The target is an ECF-subfamily RNA polymerase sigma-70 factor from Sphingobacterium, or possibly one domain of it.

Target sequence: MEEIWLKLRKGDTEAFRVFFYSHKDAIYKYAFLHLKDEELAADIVQEVFLKFWNKVKSIDPHQNIRAYLYTITKHTVLEELRKKALFSNFINHTQYQHTEGSNSNEEQQAFQELQTIYHQAISSLPEKRKEIYQLSKLENRSNQEIAEHLSISPNTVRDQLVKAHKSVKTYILSMSNYILPLLLIIKKIFF

Starting minibinder sequence: SFKEEFKESFSELLEKVEEAIEESEDGELSEEEWDEMLMDLNGPAVLALILIYAYYKIKKAMQ

Co-folded model of the target and the binder:
Amino acid sequence: MEEIWLKLRKGDTEAFRVFFYSHKDAIYKYAFLHLKDEELAADIVQEVFLKFWNKVKSIDPHQNIRAYLYTITKHTVLEELRKKALFSNFINHTQYQHTEGSNSNEEQQAFQELQTIYHQAISSLPEKRKEIYQLSKLENRSNQEIAEHLSISPNTVRDQLVKAHKSVKTYILSMSNYILPLLLIIKKIFF
Amino acid sequence: SFKEEFKESFSELLEKVEEAIEESEDGELSEEEWDEMLMDLNGPAVLALILIYAYYKIKKAMQ
Repeated sequence: MEEIWLKLRKGDTEAFRVFFYSHKDAIYKYAFLHLKDEELAADIVQEVFLKFWNKVKSIDPHQNIRAYLYTITKHTVLEELRKKALFSNFINHTQYQHTEGSNSNEEQQAFQELQTIYHQAISSLPEKRKEIYQLSKLENRSNQEIAEHLSISPNTVRDQLVKAHKSVKTYILSMSNYILPLLLIIKKIFF
Repeated sequence: SFKEEFKESFSELLEKVEEAIEESEDGELSEEEWDEMLMDLNGPAVLALILIYAYYKIKKAMQ
């Protein structure tokens, strides 16, 4: 057991395979017990072993490596349960009606935060890409108009916009700690 | 204003996404279909669709 642990730290893929098959069923059962979803539990198993593989070299040599694996498992399942709880609150508006303060002040602040996040995502773009994106998406200029203004081809404008949209999407989604709470506030506006 | 445009876009886009999902064979939109929809939008509507995307990804993960 300590010998296989040392091999895992060296990145030995055969040792990883043996360790994976020794533990995958226990991790799956734990995840299924809490999540009640076969496909999600299988996804949790894969996520746990990816996290473990990426971190095994940085683990304190005196730690119990199995206990570390099950700590990762517990935290990963808890993250999924937290997402489910936030999602359930987002769908079931009766629960958060009891926690409401002044709705117009919260609403205005939430939209200011969303607008700030959107402009931060745009600001993160390389300068040339940002200019094209702003002309297109904030000033509503056509690809042809932008191409003429900047003396580039319309195909270059389109390629830059594709890359910009993907970067803006990635940036906003990386703000996950803000997205779910803001969705709860925004959903209430639509009720 | 940003708020008014966002609210109108969110409602309209949510309905369009729900119709597109209902018409799909597997009850999902592909990542390419989501990205194509983003390309057609301007201003606050872009942010609205990204949030709808997050909503459906979370919803699917919880089913």

All structures here are computed, and every effect on binding is a prediction drawn from them, not a measurement.

The first mutant changes the binder's asparagine 42 to aspartate. Its predicted effect on binding is neutral relative to the reference, meaning the best design so far, here the starting one. Asn42, in the loop between the binder's second and third helices, hydrogen bonds to and lies against the target's Lys137 and Asn140. Aspartate forms a salt bridge with Lys137 but gives up Asn140, and the binder's Val46 loses contact with the target's His165. The new charge pair may simply offset these losses. The mutation is not kept.

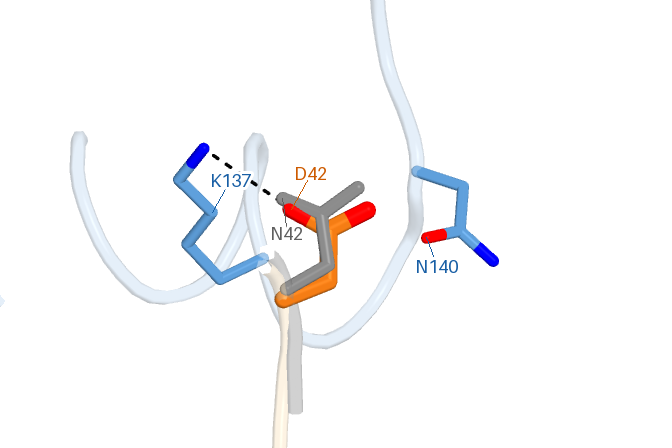
Asparagine 42 to aspartate, with the old side chain in gray, the new one in orange and the target's Lys137 and Asn140 in blue. In every panel, a dashed line is a polar contact in that particular model; only those that persist from model to model count as bonds in the text.

Changing valine 46 to tryptophan and isoleucine 50 to glutamate brings a large predicted loss in complex formation. Both positions are in the binder's third helix. In the reference, Val46 rests on the target's Tyr118 and His165, and Ile50 on its Lys169, Ile172 and Leu173. The mutant cannot be placed reliably on the target, so its contacts are unknown. Crowding by the indole ring and a charge against hydrophobic side chains are both plausible causes, and this pair cannot separate them. Both are dropped.

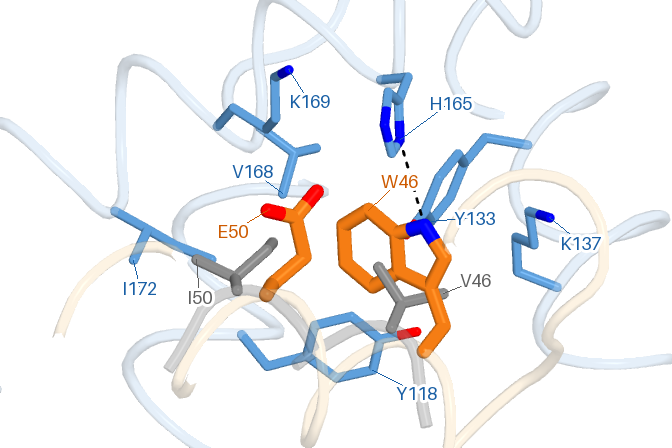
Valine 46 to tryptophan and isoleucine 50 to glutamate, with target residues including Tyr118, His165, Lys169 and Ile172.

With phenylalanine 10 changed to valine and alanine 54 to asparagine, predicted affinity stays about level with the reference. Phe10, in the first helix, lies against the target's Phe190, whereas the shorter valine makes no lasting contact. In the third helix, Asn54 settles against the target's Leu173, which alanine only grazes. The binder also shifts, so that its Phe2 gains the target's Phe111 and its Phe6 leaves the target's Ile186. Gains and losses may balance, and neither mutation is retained.

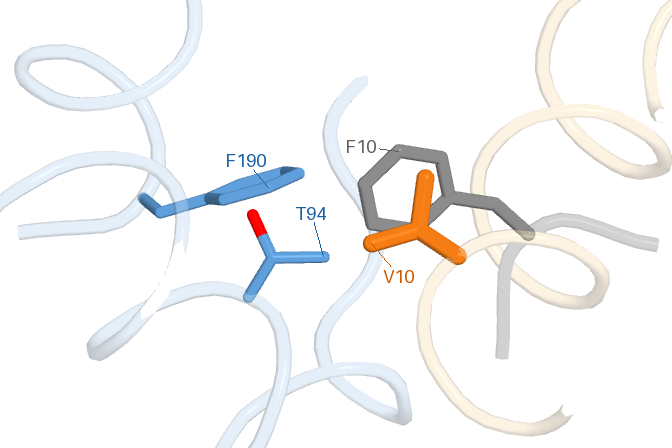
Phenylalanine 10 to valine, shown with the target's Thr94 and Phe190.

The calculations indicate that isoleucine 50 to arginine strongly disfavors complex formation. The reference's Ile50 fits against the target's Lys169, Ile172 and Leu173, and with arginine no dependable binding arrangement emerges. This single mutation isolates the position. Arginine probably puts a charge on a hydrophobic patch, close to the like charge of Lys169. The earlier mutant with glutamate here fares similarly, which is consistent with a need for a nonpolar side chain rather than a charge of either sign. Ile50 stays.

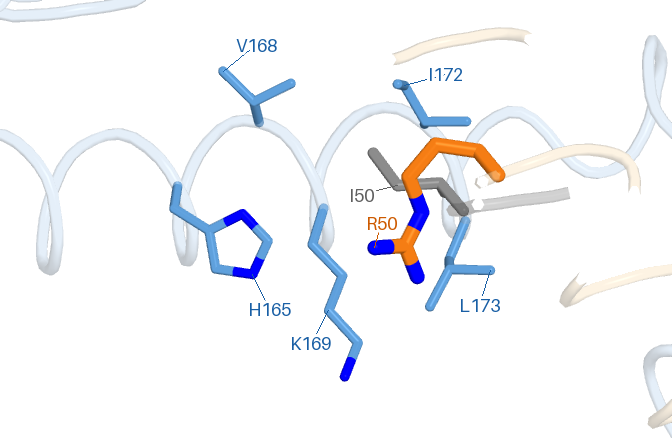
Isoleucine 50 to arginine, shown with the target's His165, Val168, Lys169, Ile172 and Leu173.

With leucine 47 changed to tyrosine and leucine 51 to aspartate, the binder is predicted to be far inferior. These leucines sit a turn apart on the third helix and share the target's Leu114. Leu47 also meets the target's Tyr118 and Ile172, and Leu51 its Ile179 and Leu183. The mutant's position on the target is too uncertain to interpret. Burying aspartate among aliphatic side chains would be costly, and tyrosine may be too bulky, but either or both could be responsible. Neither is carried forward.

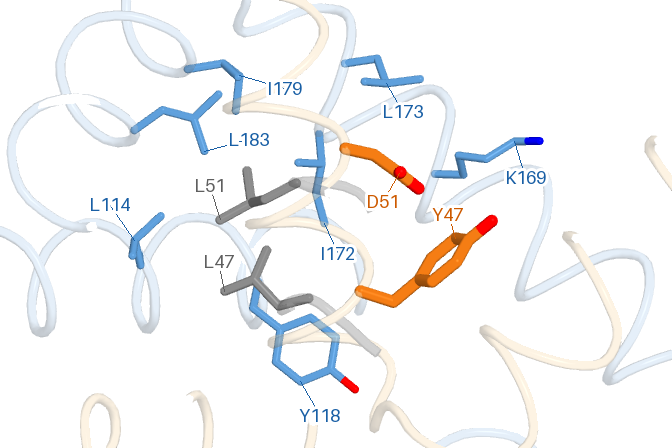
Leucine 47 to tyrosine and leucine 51 to aspartate, overlaid on the reference pose, with target residues including Leu114, Tyr118, Ile179 and Leu183.

For the methionine 39 to glutamine mutant, computed affinity holds roughly steady. Met39, in the second helix, covers the target's Leu161, Val162 and His165, while its backbone hydrogen bonds to the target's Lys137. Glutamine, similar in length but polar, keeps that bond and the Val162 contact while losing the rest. The backbone interaction may therefore matter more here than full side-chain coverage. The reference keeps methionine.

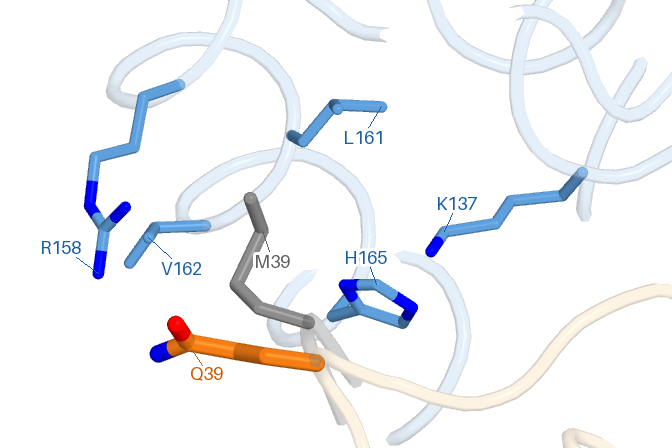
Methionine 39 to glutamine, shown with the target's Lys137, Arg158, Leu161, Val162 and His165.

The modeled effect of serine 11 to aspartate together with valine 46 to lysine is neutral. In the first helix, Asp11 makes fuller contact with the target's Phe190 than serine does. Lys46 trades valine's packing on the target's Tyr118 and His165 for a hydrogen bond to His165, which also gains one from the binder's Asp35. In the binder's loop, Leu41 loses its backbone bond to the target's Lys137, and Asn42 leaves the target's Asn140 and bonds to the Lys137 backbone. Position 46 thus appears able to hold a flexible charged residue that finds a polar partner. Neither mutation is adopted.

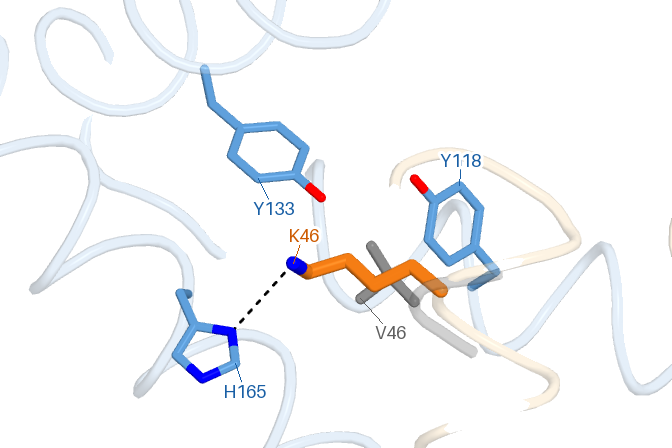
Valine 46 to lysine, shown with the target's Tyr118, Tyr133 and His165.

Changing leucine 51 to methionine brings a predicted gain in complex formation. Methionine preserves leucine's contacts with the target's Leu114, Ile179 and Leu183 and extends to Ile186. Its longer, unbranched side chain probably follows this hydrophobic surface more closely while staying nonpolar, unlike the aspartate tried here earlier. This mutant becomes the reference.

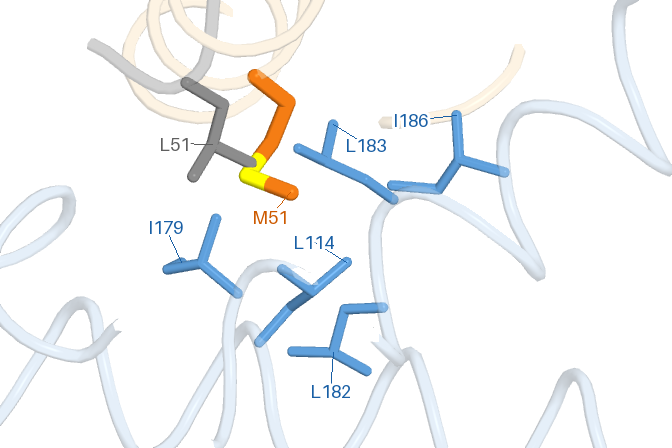
Leucine 51 to methionine, shown with the target's Leu114, Ile179, Leu182, Leu183 and Ile186.

With lysine 3 changed to glutamate and methionine 39 to leucine, affinity is expected to stay level with the new reference. Lys3, in the first helix, forms a salt bridge with the target's Glu107. Glutamate puts a like charge there instead, though it still lies against the target's Phe111. Leu39 reproduces methionine's contacts, including the backbone bond to the target's Lys137. Elsewhere, the binder's Met62 gains the target's Phe87 and its Phe2 loses the target's Leu114. The salt bridge seems dispensable in this combination, perhaps because water screens the charges. Both mutations are set aside.

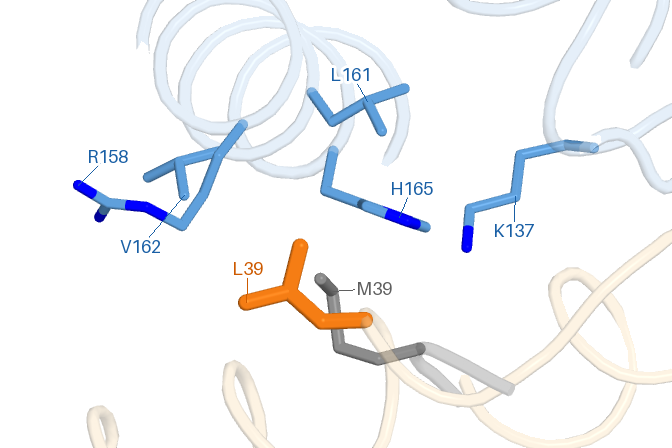
Methionine 39 to leucine, shown with the target's Lys137, Arg158, Leu161, Val162 and His165.

Asparagine 42 to aspartate, now tested alongside Met51, is calculated to be neutral toward complex formation. In this reference, Asn42 touches the target's Lys137 and Asn140 and hydrogen bonds to the latter. Aspartate retains only the contact with Lys137, this time without a salt bridge, while the binder's Ile58 picks up the target's Phe87. The similar outcome in both backgrounds suggests that little depends on this side chain's exact polar partners. Asn42 remains.

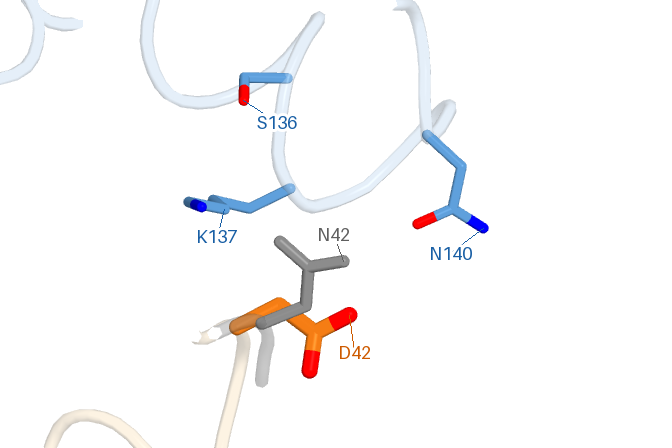
Asparagine 42 to aspartate in the Met51 background, shown with the target's Ser136, Lys137 and Asn140.

With phenylalanine 2 changed to methionine and methionine 62 to threonine, the binder is predicted to be about equivalent. Phe2, at the start of the first helix, lies on the target's Leu114 and Gln115, whereas methionine lies on its Phe111. At the far end of the third helix, neither Met62 nor Thr62 holds a stable contact. Other contacts rearrange: for example, the binder's Leu47 moves from the target's Ile172 to Gln115, and its Met39 from the target's Val162 to Arg158. These look like even exchanges, and the reference is unchanged.

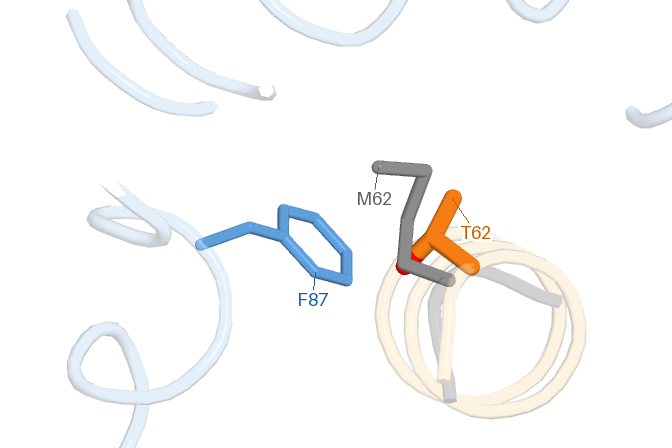
Methionine 62 to threonine, with the old binder overlaid on the new pose and the target's Phe87 drawn.

For the mutant combining leucine 14 to arginine with leucine 41 to isoleucine, modeled affinity holds steady. Arg14, in the first helix, keeps leucine's contact with the target's Phe191 and adds a hydrogen bond to the backbone of its Phe190. In the loop, Ile41 makes the same backbone bond to the target's Lys137 as leucine, an interaction that needs no particular side chain. The binder gains contacts elsewhere, including Phe6 with the target's Phe190, but its Met51 loses the target's Ile186, which may cancel any benefit. Neither mutation is kept.

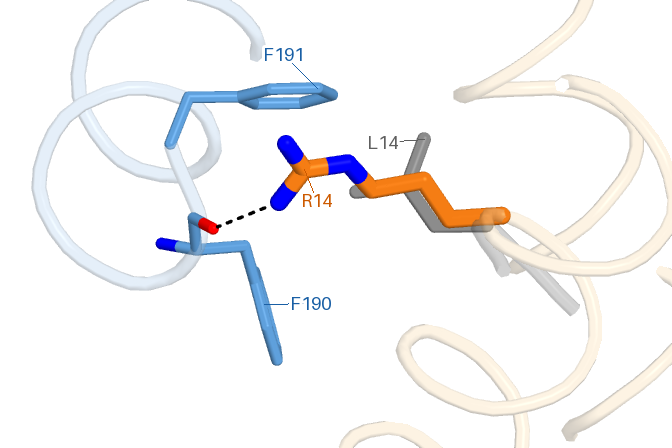
Leucine 14 to arginine, shown with the target's Phe190 and Phe191.

The predicted effect of leucine 14 to isoleucine is neutral. The beta-branched isoleucine does not maintain leucine's contact with the target's Phe191. Since the design fares about the same with or without this contact, position 14 probably contributes little. Leu14 is retained.

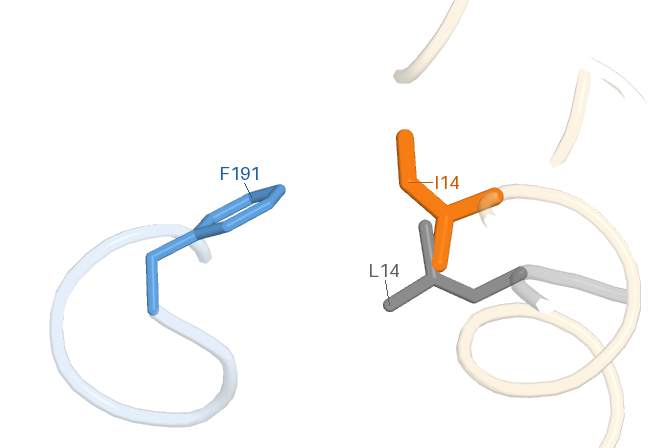
Leucine 14 to isoleucine, shown with the target's Phe191.

Changing leucine 47 to proline gives a computed gain in complex formation. Proline stays against the target's Leu114 and Tyr118 but no longer reaches Ile172. Meanwhile, the binder's Leu38, Ile50 and Ile58 gain contacts with the target's Lys169, Leu173 and Phe90, respectively. Proline usually disrupts helices, but this position is near the start of the third helix, where it is more easily accommodated. Its compact ring may let neighboring residues sit closer, which would also fit the poor result of the mutant containing the bulky Tyr47. This mutant, with Pro47 and Met51, becomes the reference.

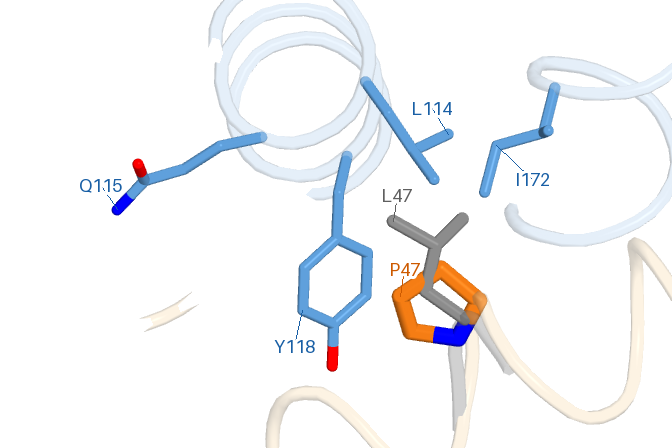
Leucine 47 to proline, shown with the target's Leu114, Gln115, Tyr118 and Ile172.

With valine 46 changed to isoleucine and isoleucine 52 to alanine, predicted affinity rises above the reference. Val46 here touches only the target's Tyr118, and the slightly longer isoleucine also reaches its Lys137. Position 52, in the same helix, has no persistent target contact before or after. The binder's Phe2 gains the target's Phe111, its Lys3 hydrogen bonds to the target's Gln108, and its Trp34 meets the target's Lys169. In exchange, the binder's Asp35 and Leu38 lose Lys169, and its Asn42 no longer rests on Lys137. Added packing at position 46 is a plausible cause, but an indirect effect of Ala52 cannot be excluded. Both mutations are kept.

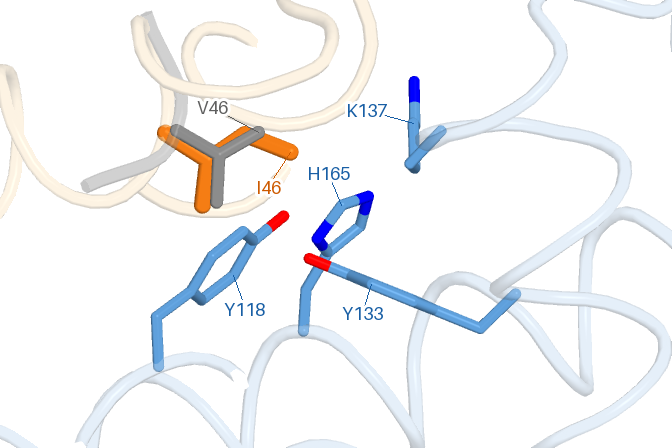
Valine 46 to isoleucine, with the old binder overlaid on the new pose and the target's Tyr118, Tyr133, Lys137 and His165 drawn.

The best design overall thus carries Ile46, Pro47, Met51 and Ala52. It is predicted to bind far better than the starting design, and its interface is modeled with confidence.

Final sequence: SFKEEFKESFSELLEKVEEAIEESEDGELSEEEWDEMLMDLNGPAIPALIMAYAYYKIKKAMQ

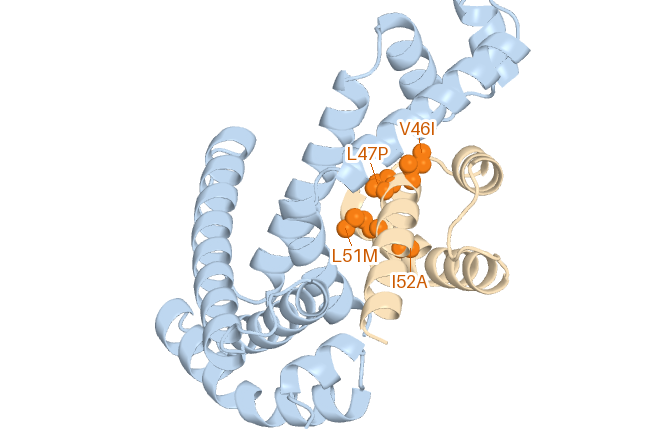
The final complex, with the target in pale blue, the binder in pale orange and the side chains that differ from the start as orange spheres.

The predictions favor a binder whose third helix presents a closely fitted nonpolar face. They favor isoleucine at position 50 against the target's Lys169, Ile172 and Leu173, and a long, flexible methionine at 51 against its Leu114, Leu182, Leu183 and Ile186. A compact proline suits position 47, beside the target's Leu114 and Tyr118. Isoleucine appears to suit position 46, beside the target's Tyr118 and Lys137, although its benefit is seen only together with Ala52.

Around this core, the binder's Phe2, Phe6 and Phe10 cover a largely hydrophobic target surface that includes Phe111, Leu114, Ile186 and Phe190. The binder's backbone at positions 39, 41 and 43 hydrogen bonds to the target's Lys137, and its Lys3, Lys7 and Glu31 form salt bridges with the target's Glu107 or Lys169. The substitutions tried at binder positions 2, 3, 10, 11, 14, 39, 41, 42, 54 and 62, many in pairs, make little predicted difference. The clearest thing to avoid is arginine at position 50. The predictions also disfavor Trp46 with Glu50 and Tyr47 with Asp51, which suggests keeping charges away from positions 50 and 51 and large aromatic rings away from 46 and 47.